Student: A lone tryptophan sits beside an aspartate-rich loop at this site on a glutamine amidotransferase domain-containing protein from Methanomicrobiales. How should I read changes to a nanobody modelled against it?

The target is: MEQVLSERDCEYRIVRLYEGEVIPPVGTSPLIFLGGRMSVNDEREYPFLKGEKELIRRSIRAGAPVLGICLGAQLIASAFGQRVAPGIPERGWCGVDIIRNDLLPDCPDRLKVFHWHGETFDLPDGAELLAWGSEVPNQLYTLKTALGVQFHIEATPEIIETWTETLDENERERIRAGTPRYLDGSERFCREIVSLFLQGGA

The starting nanobody is: EVQLLESGGGEVQPGGSLRLSCAASGFTFSEYFMHWYRQAPGKQREWVSTIFPEGNTFYAESVKGRFTISRDNAKNTLYLQMSSLRAEDTAVYYCARKDDEDPSLFVWGQGTLVTVKP

Tutor: Treat all structures and binding effects here as computed, not measured. Each variant is compared with the parent, the best design so far. Numbering is sequential along each chain, with no antibody scheme.

Student: What happens with p.His35Asn in the nanobody's CDR1, plus p.Lys98His and p.Pro103Ile in CDR3?

Tutor: The predicted effect is strongly negative. In the parent, Lys98 hydrogen-bonds to the backbone of target Pro105 and Cys107, Pro103 rests against target Pro108, and His35 grazes target Asp109. Histidine may lack lysine's reach, but the variant has no reliable placement, and the changes cannot be separated.

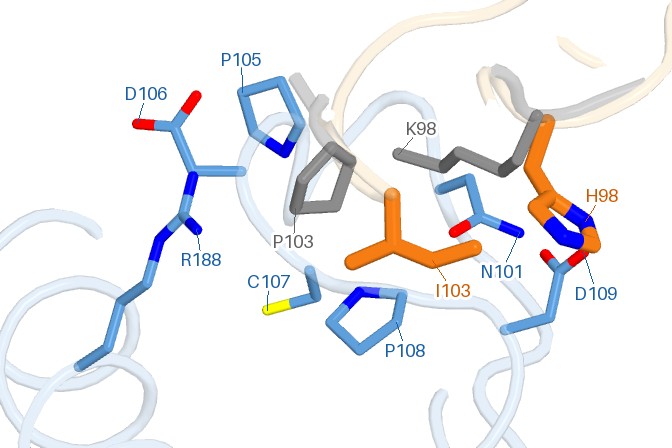
The changes p.Pro103Ile and p.Lys98His are overlaid on the parent's pose, with old side chains gray, new ones orange and target residues, including Pro105, Cys107 and Pro108, blue. Here and below, any dashes link polar atoms that lie close in one sampled model; the description keeps to bonds found in a majority of the models.

Student: And p.Phe33Trp alone, in CDR1?

Tutor: It scores far below the parent. Binder Phe33 lies against target Asp97, Asp109 and Arg110, whereas tryptophan yields no dependable arrangement. The larger ring probably fits this space poorly.

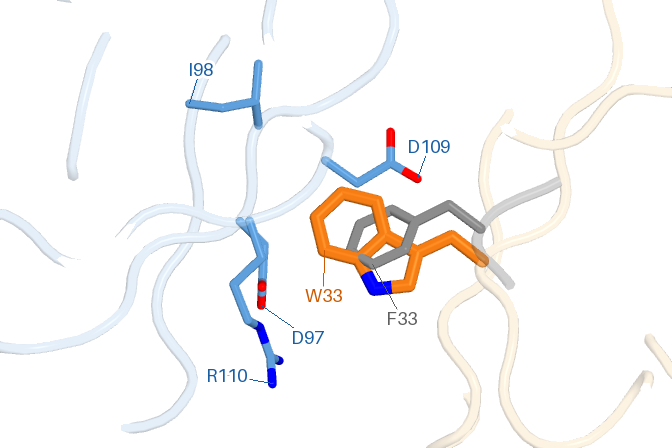
The change p.Phe33Trp is shown with target Asp97, Asp109 and Arg110.

Student: What about p.Lys98Asp, p.Pro103Leu and p.Ser104Thr, all in CDR3?

Tutor: The modelled interface deteriorates. The original residues line the target loop from Pro105 to Asp109; their replacements' contacts are uncertain. Aspartate cannot donate lysine's hydrogen bonds and may be repelled by that acidic loop, though the other changes could contribute.

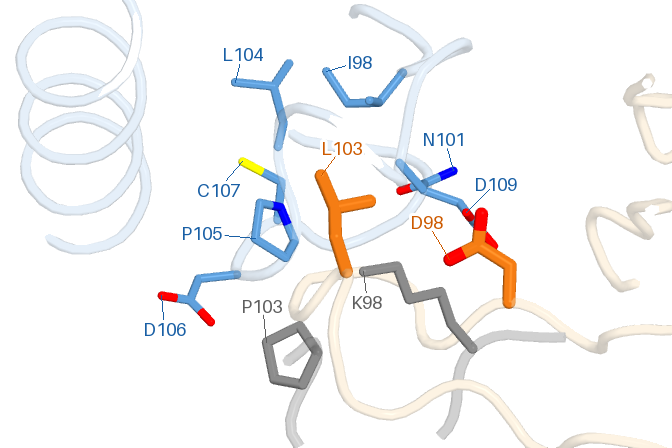
Overlaid on the parent's pose, p.Pro103Leu and p.Lys98Asp appear with target Pro105, Asp106 and Asp109.

Student: How does p.Ser104Leu fare by itself?

Tutor: It scores below the parent. Binder Ser104 sits against target Asp106, and with leucine the complex cannot be placed confidently. A small polar group plausibly suits that carboxylate better than a bulky hydrocarbon.

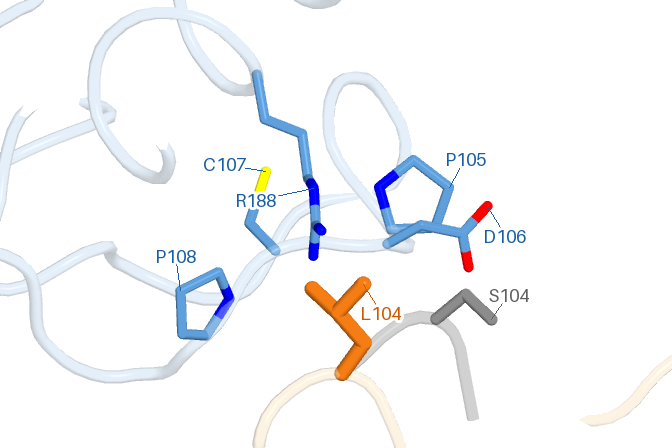
Target Pro105, Asp106 and Cys107 accompany p.Ser104Leu.

Student: Suppose p.Phe33Met, p.Pro103Ser and p.Ser104Arg come together?

Tutor: The modelled interface deteriorates sharply. Arginine might seem a partner for target Asp106, but no trustworthy pose supports that pairing. Removing the rings that meet target Arg110 and Pro108 may cost too much packing.

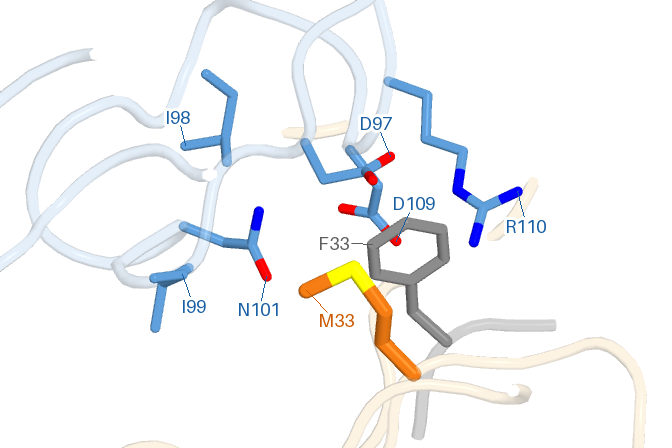
The change p.Phe33Met is drawn with target Asp97, Asp109 and Arg110.

Student: And p.Phe33Ser with p.Lys98Pro and p.Pro103Glu?

Tutor: This variant scores far below the parent. Its contacts are unresolved, but it removes the ring against target Asp97 and the amine that bonds to the target backbone, while adding negative charge near an acidic loop. Any of these could hurt.

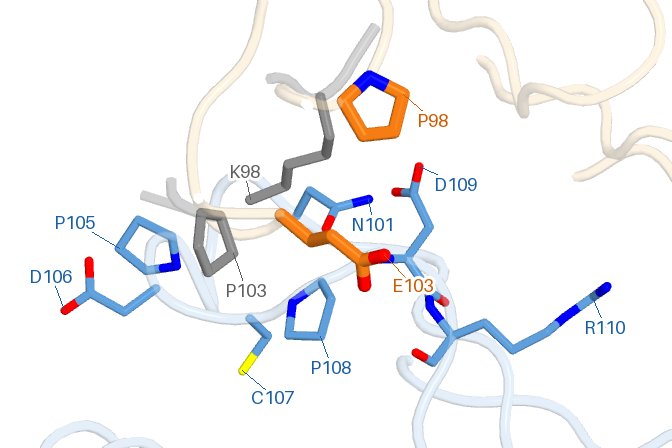
Laid onto the parent's pose, p.Pro103Glu and p.Lys98Pro appear with target Pro105, Cys107 and Pro108.

Student: What does p.Phe33Glu do?

Tutor: Its predicted effect is strongly negative. The ring's contacts give way to no well-defined pose. Although target Arg110 offers a positive charge, target Asp97 and Asp109 probably make this spot unwelcoming to glutamate.

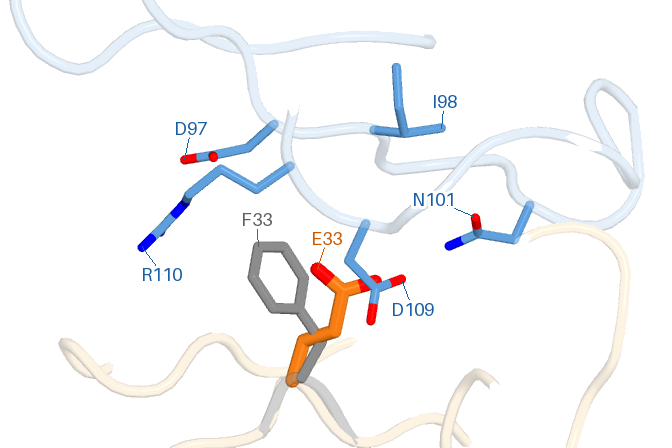
On the parent's pose, p.Phe33Glu is shown with target Asp97, Asp109 and Arg110.

Student: How about p.Phe52Ile in CDR2, with p.Lys98Ile and p.Ser104Met?

Tutor: The predicted effect is negative. Parent Phe52 touches target Asp97 and Trp132, the site's tryptophan, while the variant's placement is uncertain. Losing both polar CDR3 side chains beside the target loop may matter, so this says little about isoleucine at binder position 52.

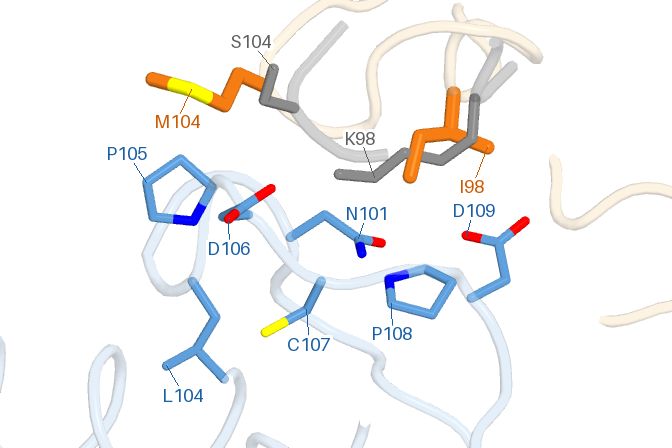
The changes p.Lys98Ile and p.Ser104Met appear with target Pro105, Asp106 and Cys107.

Student: And p.Phe52Val with p.Phe106Tyr in CDR3?

Tutor: It scores about level with the parent, which stays. Binder Val52 loses target Trp132 and only brushes Asp97. Binder Phe106 has no steady contact, but Tyr106 lies against target Asn101 and hydrogen-bonds to its backbone. The gain and loss may cancel.

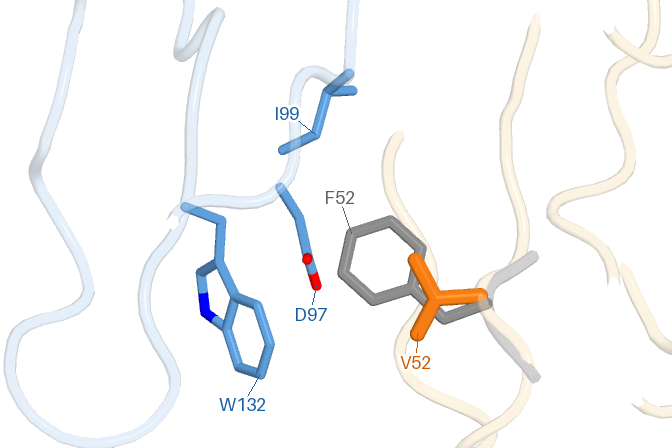
Target Asp97, Ile99 and Trp132 are drawn with p.Phe52Val.

Student: What follows from p.Phe58Val in CDR2?

Tutor: The modelled interface deteriorates greatly. Binder Phe58 covers target Ile99 and Trp132, and valine leaves no convincing pose. It is probably too short to span that hydrophobic patch.

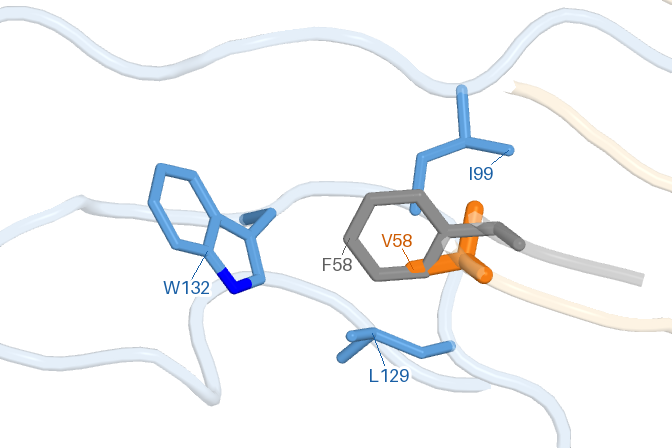
The change p.Phe58Val appears with target Ile99, Leu129 and Trp132.

Student: What about p.Phe33Pro with p.Phe58Trp?

Tutor: The predicted effect is positive, and this becomes the parent. Binder Trp58 keeps target Ile99 and Trp132 and reaches Leu129. Binder Pro33 retains only target Asp109, while binder Phe52 leaves Trp132 and picks up Asp109 and Arg110. Broader hydrophobic coverage may explain the gain, but neither change is isolated.

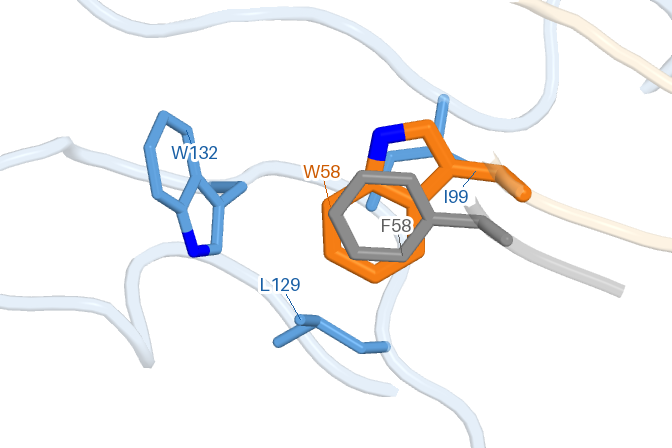
The change p.Phe58Trp appears with target Ile99, Leu129 and Trp132.

Student: On that parent, what do p.Thr50Leu in CDR2, p.Phe52Ile and p.Phe106Lys do?

Tutor: The variant scores far above it, and all three carry forward. Binder Leu50 settles against target Ile99, which threonine only skims. Binder Ile52 keeps target Asp97 and trades Asp109 and Arg110 for Trp132. Binder Phe106 already touches target Asn101 in this parent, and Lys106 adds a hydrogen bond to its backbone.

Elsewhere, binder His35 gains a hydrogen bond to Asn101, though Trp58 loses target Leu129. Fuller hydrophobic packing and added polar anchoring plausibly work together, so the credit belongs to the set.

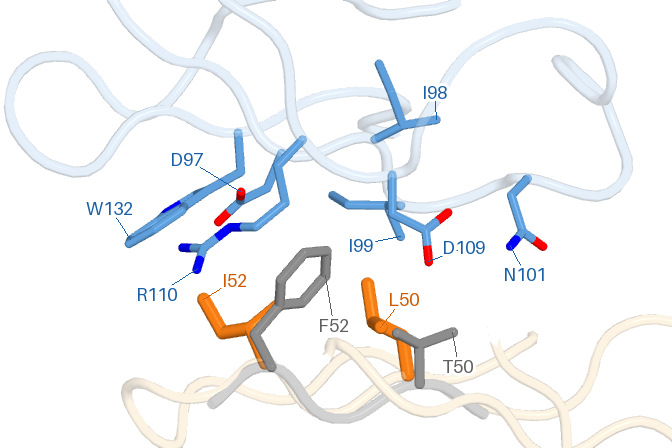
The changes p.Phe52Ile and p.Thr50Leu are shown with target Asp97, Ile99 and Trp132.

Student: And p.Pro33Asn with p.Lys98Tyr?

Tutor: There is a large negative predicted effect. Parent Pro33 meets target Asp109 and Arg110, and Lys98 still bonds to the target backbone; the replacements cannot be placed reliably. Tyrosine may be unable to mimic lysine's flexible, charged tip, although asparagine could share the blame.

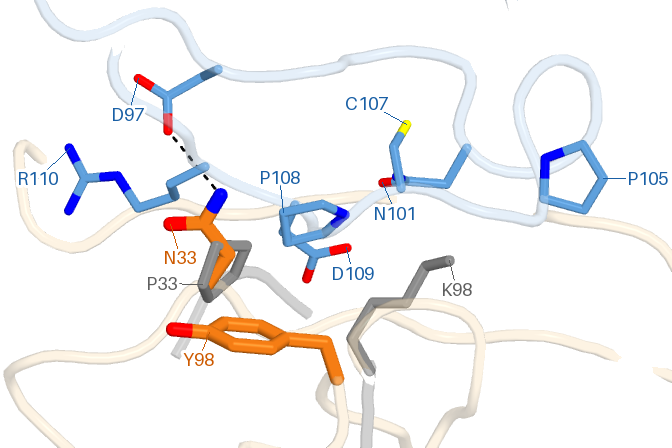
Target Pro105, Cys107, Asp109 and Arg110 accompany p.Lys98Tyr and p.Pro33Asn.

Student: What happens with the reversion p.Pro33Phe?

Tutor: The modelled interface improves, making this the parent. Binder Phe33 keeps target Asp109 and Arg110 and adds Asp97, which binder Ile52 releases. Binder His35 loses a hydrogen bond to Asp109, yet the ring seems to fill the space better than proline. That hints that the earlier paired change gains despite its proline, though the background differs.

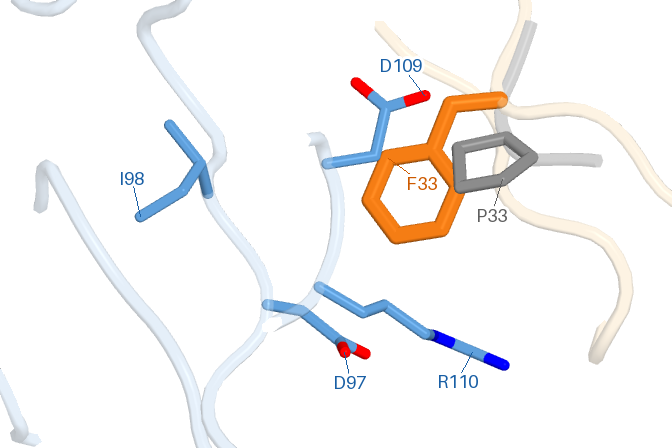
The change p.Pro33Phe is drawn with target Asp97, Asp109 and Arg110.

Student: How do p.Leu50Gly, p.Glu54Asn and p.Asn56Ser fare in CDR2?

Tutor: Together they score far below the parent. Binder Gly50 loses target Ile99. Binder Asn54 gives up glutamate's salt bridge to target Arg110, while also removing its like-charge approach to Asp97. Binder Asn56 rests on target Trp132, which Ser56 and Asn54 merely graze. Lost packing and charge pairing probably outweigh any relief from repulsion.

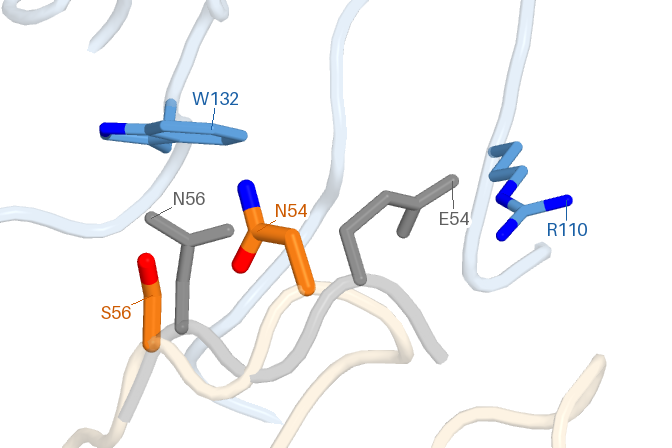
The changes p.Glu54Asn and p.Asn56Ser appear with target Arg110 and Trp132.

Student: Which design is best overall?

Tutor: It is the one carrying p.Thr50Leu, p.Phe52Ile, p.Phe58Trp and p.Phe106Lys, with Phe33 restored. It scores far above the start, and its interface is predicted with confidence.

Its sequence is: EVQLLESGGGEVQPGGSLRLSCAASGFTFSEYFMHWYRQAPGKQREWVSLIIPEGNTWYAESVKGRFTISRDNAKNTLYLQMSSLRAEDTAVYYCARKDDEDPSLKVWGQGTLVTVKP

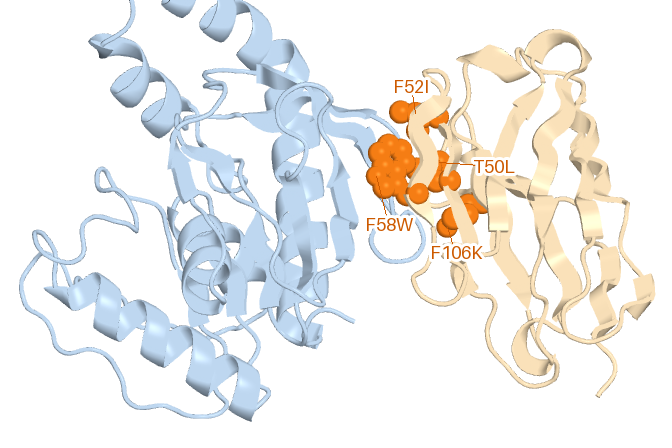
The whole final complex shows the target pale blue, the binder pale orange and side chains differing from the start as orange spheres.

Student: So what does this target want from a binder?

Tutor: The predictions favor hydrophobic cover over target Ile99 and Trp132: a large aromatic at binder position 58, supported by Leu50 and Ile52, with Asn56 alongside. They favor phenylalanine at binder position 33, against target Asp97, Asp109 and Arg110, and retain binder Glu54 as that arginine's partner.

Along the loop, they favor hydrogen-bonding side chains. Binder Lys98 reaches the backbone of target Pro105 and Cys107, while binder His35, Lys106 and framework Tyr37 engage target Asn101. Binder Pro103, a small Ser104 and framework Trp47 add packing.

Single changes argue against tryptophan or glutamate at binder position 33, valine at 58 and leucine at 104. Replacing Lys98 or trimming positions 50, 54 and 56 also looks unfavorable, though those predictions come only from combined changes.